User: The target is the MGS-like domain of the carbamoyl phosphate synthase large chain from Sulfurisphaera tokodaii. Its site mixes hydrophobic side chains with charged groups and exposed loop backbone. How can a 71-residue minibinder cover the greasy parts while satisfying polar groups that would otherwise bond to water?

Target sequence: NKIPNKEGIALVYGTTNVEYLKIAAKNLIDYGITVYTLSEASIGIEEKSINDIIELIKNRKVEIVVTDGYLKHIDYEVRRIAVDYNIPIILNGRLGAEVTRAFSHPNVTYYEISEYGAGI

Starting binder: MTRSQETELELAKLLRNVKEDLRLNAGAMRQRLKEPPNSFRAKFFRIYFKAAPALIARLRAHIERERAREQ

Backbone model:
Amino acid sequence: NKIPNKEGIALVYGTTNVEYLKIAAKNLIDYGITVYTLSEASIGIEEKSINDIIELIKNRKVEIVVTDGYLKHIDYEVRRIAVDYNIPIILNGRLGAEVTRAFSHPNVTYYEISEYGAGI
Amino acid sequence: MTRSQETELELAKLLRNVKEDLRLNAGAMRQRLKEPPNSFRAKFFRIYFKAAPALIARLRAHIERERAREQ
């Protein structure tokens, strides 16, 4: 396994399918990345404001953004600046849980990934 | 609106979200072709470009099942 980037953080936030977002956050924490959420769309972990996150992105401290894709105007600036800085972004909580699990468990089969995404 | 119609609308919204996500990350990957092979971004893109199309396929199949139920 690769040593995690201890200077980097992940951002996980949203209001729809919060349980999947919590799973994604846990998977990233287990991988060794510090995870924050947005105060404006909190999943119940340590919060940062939109302005704090924008500053972290500009300082190249954010490795990944995972959200549910339903916040429209609330997180527009976060989504735009993440794209501008080429930060990996996931706009679906179920996909977020699937991808982040594979970081911690590189031998995860499609069956296990599909099980997380089978709810719809 | 029926429950099946509501389910189809929710699935269509999710499908649009995943397609847009895939488009954004495909663009980001092309700009980062020089990434070291063991970097976080390289690992993310290898996993992501396998997982996202699989989810799209599952969503399309689910939508088709809902449409068939409405007939």
């Amino acid at each position: 396994n690769k040593i995690p980037n201890k200077e980097g953080i992940a951002l996980v936030y949203g209001t729809t399918n919060v349980e999947y977002l919590k799973i994604a956050a846990k998977n990233l924490i287990d991988y060794g990345i510090t995870v924050y959420t947005l105060s404006e769309a909190s999943i119940g972990i340590e919060e940062k404001s939109i302005n704090d996150i924008i500053e972290l992105i500009k300082n190249r401290k954010v490795e990944i953004v995972v959200t549910d894709g339903y916040l429209k105007h609330i997180d527009y600036e976060v989504r735009r600046i993440a794209v501008d800085y080429n930060i990996p972004i996931i706009l679906n909580g179920r996909l977020g849980a699937e991808v982040t699990r594979a970081f911690s468990h590189p031998n995860v089969t499609y069956y296990e990934i599909s099980e997380y995404g089978a709810g719809i | 609106m029926t429950r099946s119609q509501e389910t189809e609308l929710e699935l269509a919204k999710l499908l649009r979200n995943v397609k847009e996500d895939l488009r954004l990350n495909a663009g980001a990957m092309r700009q980062r072709l020089k990434e070291p092979p063991n970097s976080f971004r390289a690992k993310f893109f290898r996993i992501y470009f396998k997982a996202a199309p699989a989810l799209i396929a599952r969503l399309r199949a689910h939508i088709e099942r809902e449409r068939a139920r409405e007939q």

Expert: We can compare mutations, each against the best design so far. All structures and binding changes here come from computation, and none has been checked by measurement.

User: Binder L33, in helix 1, has no lasting contact with the target. Is there any binding benefit from L33K?

Expert: Yes, a large predicted benefit, so L33K is carried forward. K33 also makes no lasting contact, though elsewhere binder L24, A28 and F40 pick up target I89, N86 and L28, respectively. Lysine may suit an exposed position better than leucine, but any effect appears indirect.

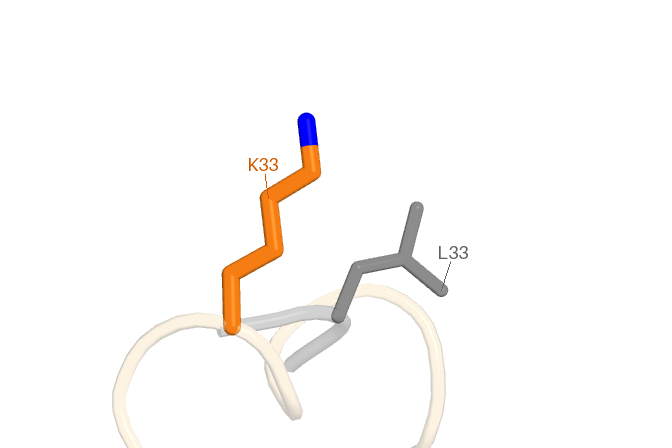
L33K, with the old side chain gray and the new one orange; target residues, blue in close-ups, are too distant to appear here. The close-ups each come from a single predicted structure, whose polar contacts are dashed; the text counts only contacts that most of the models share.

User: Binder A51, in helix 2, touches target Y110. How does A51E fare against the best design so far?

Expert: It fares better in the prediction and is kept. E51 lies against target V99 and A102. Its longer side chain probably covers this helix well enough to offset the nearby negative charge of target E98.

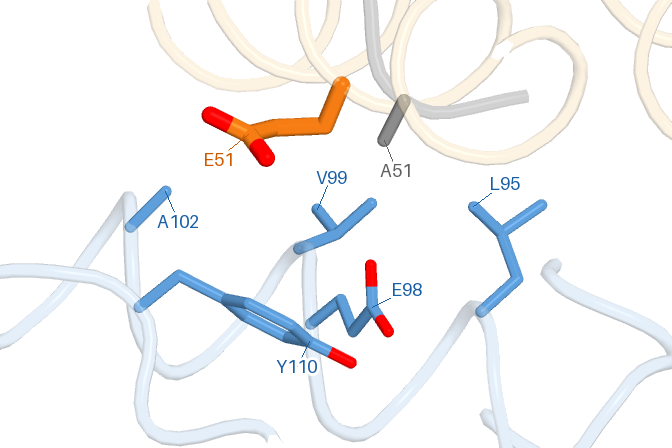
A51E with target L95, E98, V99, A102 and Y110.

User: Binder I47, in helix 2, rests on target A102 and F103. Does I47A make the association less stable?

Expert: Yes, the modelled association becomes far less stable, so I47 stays. Alanine touches only target V99, and the binder shifts. A methyl group is probably too small to cover this hydrophobic patch.

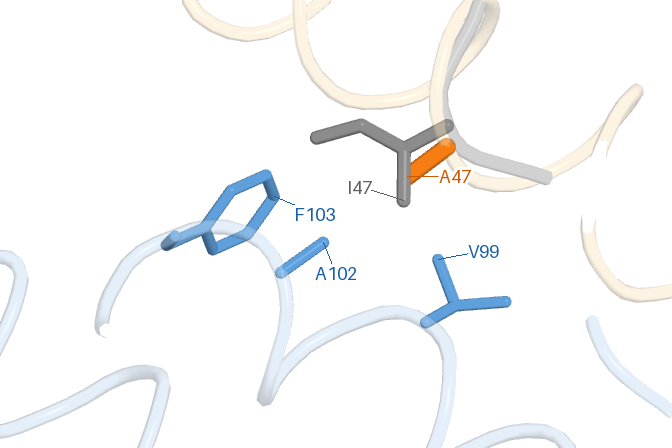
I47A with target V99, A102 and F103.

User: Binder E10, in helix 1, contacts target I120. Tell me whether E10D gains or loses affinity.

Expert: It loses a great deal of predicted affinity, and E10 is retained. D10 has no persistent partner on the target. Aspartate keeps the charge but is one methylene shorter, which suggests that reach matters. Its weaker tendency to form helices may contribute too.

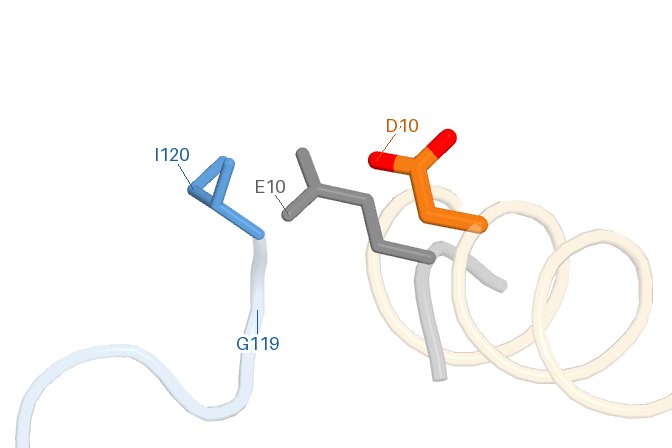
E10D with target G119 and I120.

User: Binder F40, in helix 2, sits against target I33, E63, I64 and F103. Is binding diminished in F40N?

Expert: Yes, predicted binding is diminished, so F40 stays. N40 hydrogen-bonds to target E63 and still meets F103, but loses both isoleucines. The polar bond apparently cannot repay the lost hydrophobic contact.

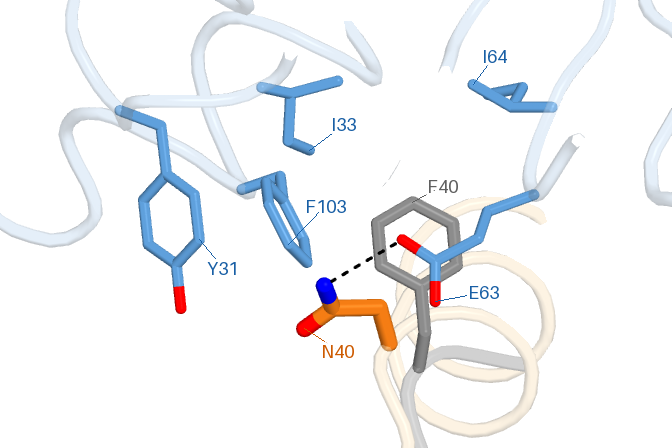
F40N with target Y31, I33, E63, I64 and F103.

User: Binder M29, in helix 1, makes no consistent target contact. Does M29Y bring any benefit?

Expert: Yes, a computed benefit, and M29Y joins L33K and A51E. Tyrosine makes no consistent target contact either, so the contacts leave this gain unexplained.

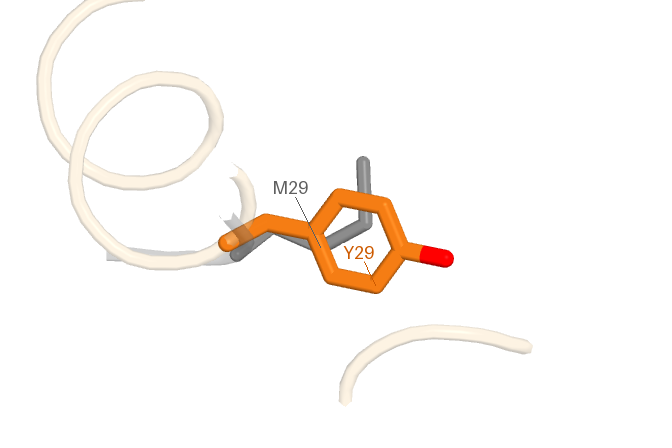
M29Y, with no target residue near enough to draw.

User: In this design, binder F40 touches target Y31, I33, E63, I64 and F103. How does F40Y compare?

Expert: It is predicted to fare far worse and is dropped. Y40 leaves target I33 and I64, meets I3 and hydrogen-bonds to the backbone of N5 as the binder moves. The hydroxyl may be unwelcome among the isoleucines, drawing the ring toward a polar partner. Asparagine gives up the same two contacts.

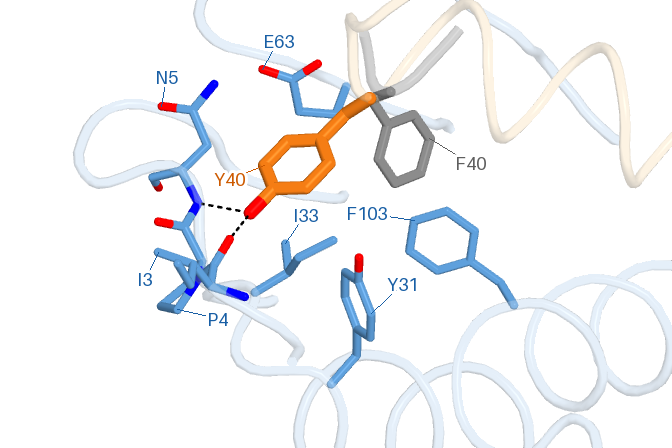
F40Y with target I3, P4, N5, Y31, I33, E63 and F103.

User: Binder F44, in helix 2, nestles among target I64, P88, I90, V99 and F103. Does F44I destabilize the association?

Expert: Yes, the predicted complex is much less stable, so F44 remains. Isoleucine keeps target I64, P88 and F103 but misses I90 and V99. Hydrophobicity alone seems insufficient without the span of the ring.

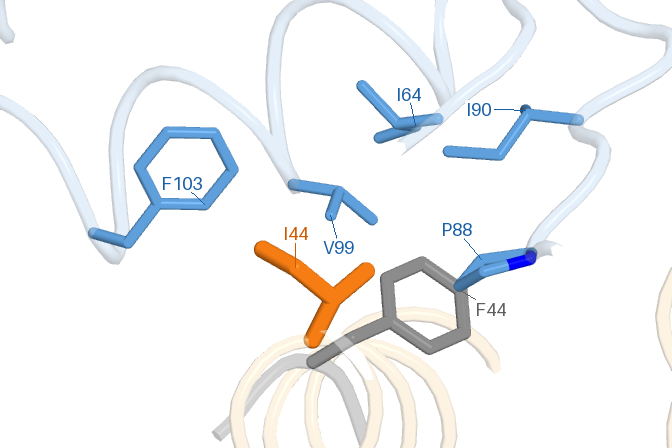
F44I with target I64, P88, I90, V99 and F103.

User: F44V replaces the same ring in that hydrophobic cluster. Does it gain or lose affinity?

Expert: It loses heavily in computed affinity and is set aside. Valine also fails to reach target I90 and V99, supporting the inference that smaller, branched side chains underfill this space.

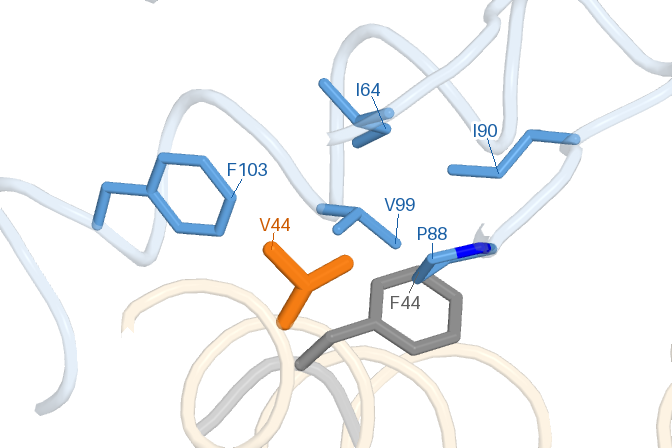
F44V with target I64, P88, I90, V99 and F103.

User: Binder D21, in helix 1, touches target I90 and L95 and hydrogen-bonds to the backbone of L91. Is binding diminished in D21N?

Expert: No, predicted binding is enhanced, and D21N is carried forward. N21 bonds to the backbone of both target I89 and L91. An amide can donate as well as accept hydrogen bonds and is easier to bury than a charge, which probably suits this loop. The binder also shifts, bringing its E10 into a salt bridge with target R94.

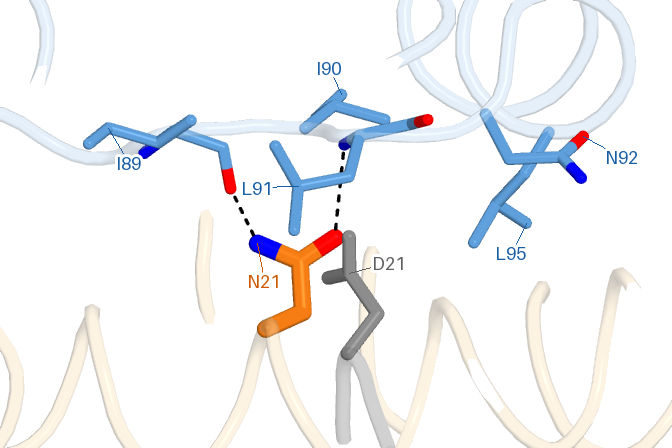
D21N with target I89, I90, L91, N92 and L95.

User: Binder A28, in helix 1, lies against target N86 and P88. Is there any benefit from A28E?

Expert: None. It is a major predicted liability, so A28 stays. Glutamate keeps target N86 but loses P88, and binder N17 loses its hydrogen bond to target N92. A long, charged side chain may fit poorly so close to the loop.

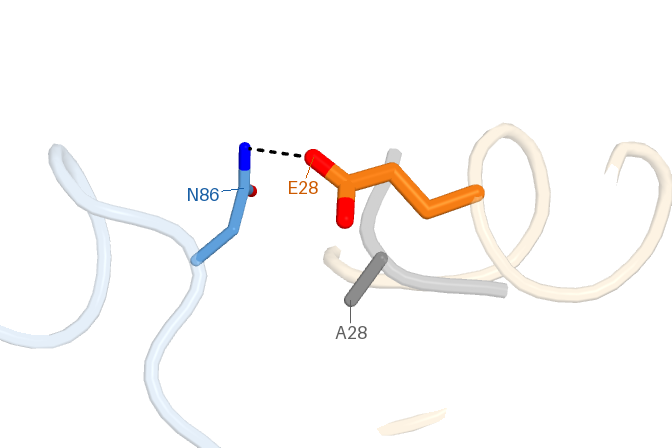
A28E with target N86, the old binder superimposed on the new pose.

User: Binder R58, in helix 2, forms a salt bridge with target E98, bonds to the backbone of Y110 and touches Y111. How does R58L fare?

Expert: Far worse in the model, so R58 is retained. Leucine holds none of these contacts, the binder shifts, and binder E51 loses a salt bridge with target R101. The position appears to need arginine's length and charged, hydrogen-bonding tip.

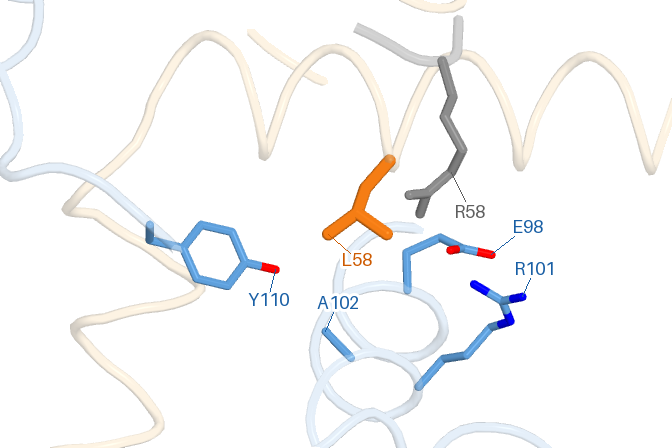
R58L with target E98, R101, A102 and Y110, the old binder superimposed on the new pose.

User: Binder L24, in helix 1, contacts target V83 and L91. Does L24D make the association less stable?

Expert: No, predicted stability is about the same, and the best design so far keeps L24. Aspartate still touches target V83 and exchanges L91 for a salt bridge with target R79. The gain and loss plausibly cancel.

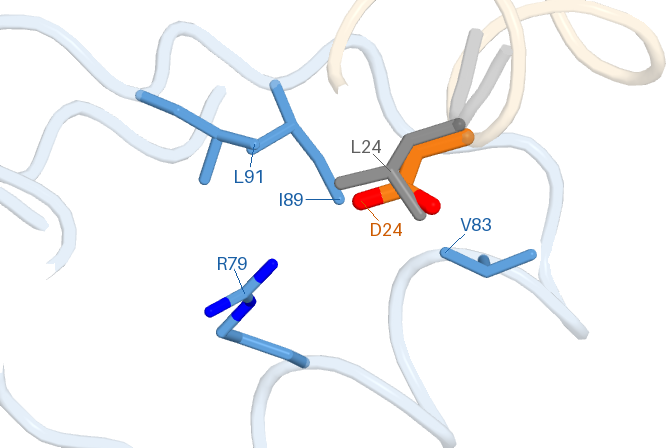
L24D with target R79, V83, I89 and L91.

User: Binder L59, in helix 2, only grazes target R94. Tell me whether L59Q gains or loses affinity.

Expert: Neither; expected affinity is essentially unchanged at this step, and L59 stays. Glutamine hydrogen-bonds to target R94, while binder K13 loses target Y70. A peripheral hydrogen bond may add little because water can serve equally well.

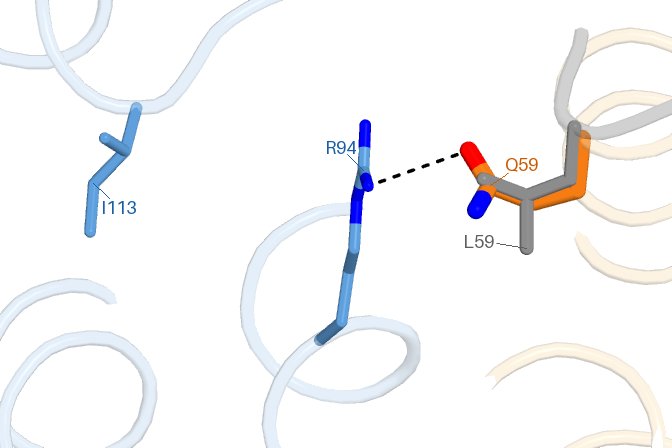
L59Q with target R94 and I113.

User: A28I replaces the binder alanine that touches target N86 and P88. Is binding diminished?

Expert: Yes, predicted binding is greatly diminished, so alanine remains. I28 touches only target N86, the binder is displaced, and the bridge from binder E10 to target R94 breaks. Since isoleucine is uncharged, bulk is the likelier problem it shares with glutamate.

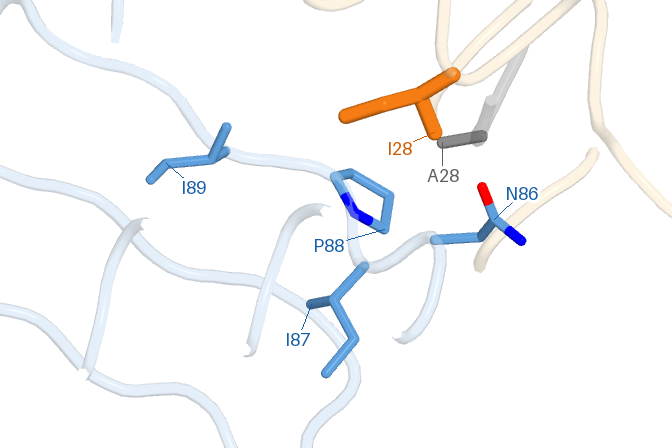
A28I with target N86, I87, P88 and I89.

User: Is there any benefit from A28H, at that same position beside target N86 and P88?

Expert: None. It is a large computed liability and is not kept. Histidine hydrogen-bonds to target N86 and reaches V83, yet it too loses P88. All three replacements suggest that a small residue lets helix 1 sit close to the loop.

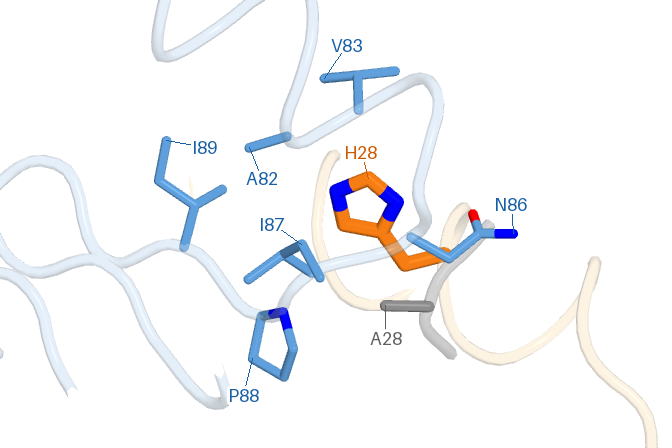
A28H with target A82, V83, N86, I87, P88 and I89.

User: Which design ranks best overall?

Expert: The one carrying M29Y, L33K, A51E and D21N. Its predicted binding is far better than that of the start, and its interface is modelled with confidence.

Final binder: MTRSQETELELAKLLRNVKENLRLNAGAYRQRKKEPPNSFRAKFFRIYFKEAPALIARLRAHIERERAREQ

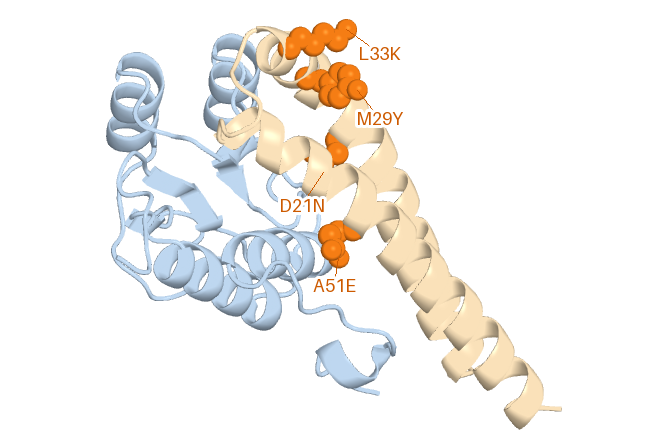
The final complex, with the target pale blue, the binder pale orange and side chains that differ from the start as orange spheres.

User: What does this target want from a binder?

Expert: The predictions favor a hydrophobic core on helix 2: phenylalanine at binder position 40 against target I33 and I64, another at 44 reaching target I90 and V99, and isoleucine at 47 over target A102 and F103. Further along, they favor long charged residues, with binder E51 pairing with target R101 and binder R58 with target E98.

On helix 1, they favor an amide at binder position 21 to bond with the target's loop backbone, a small alanine at 28 against target P88, and glutamate's reach at 10. Binder Y29 and K33 are preferred without lasting target contact, while positions 24 and 59 tolerate the polar replacements tried.

They argue against smaller side chains at binder positions 10, 44 and 47, added polarity at 40, bulk at 28 and a short nonpolar residue at 58. In these models, a new hydrogen bond at 28 or 40 does not make up for losing a close hydrophobic fit.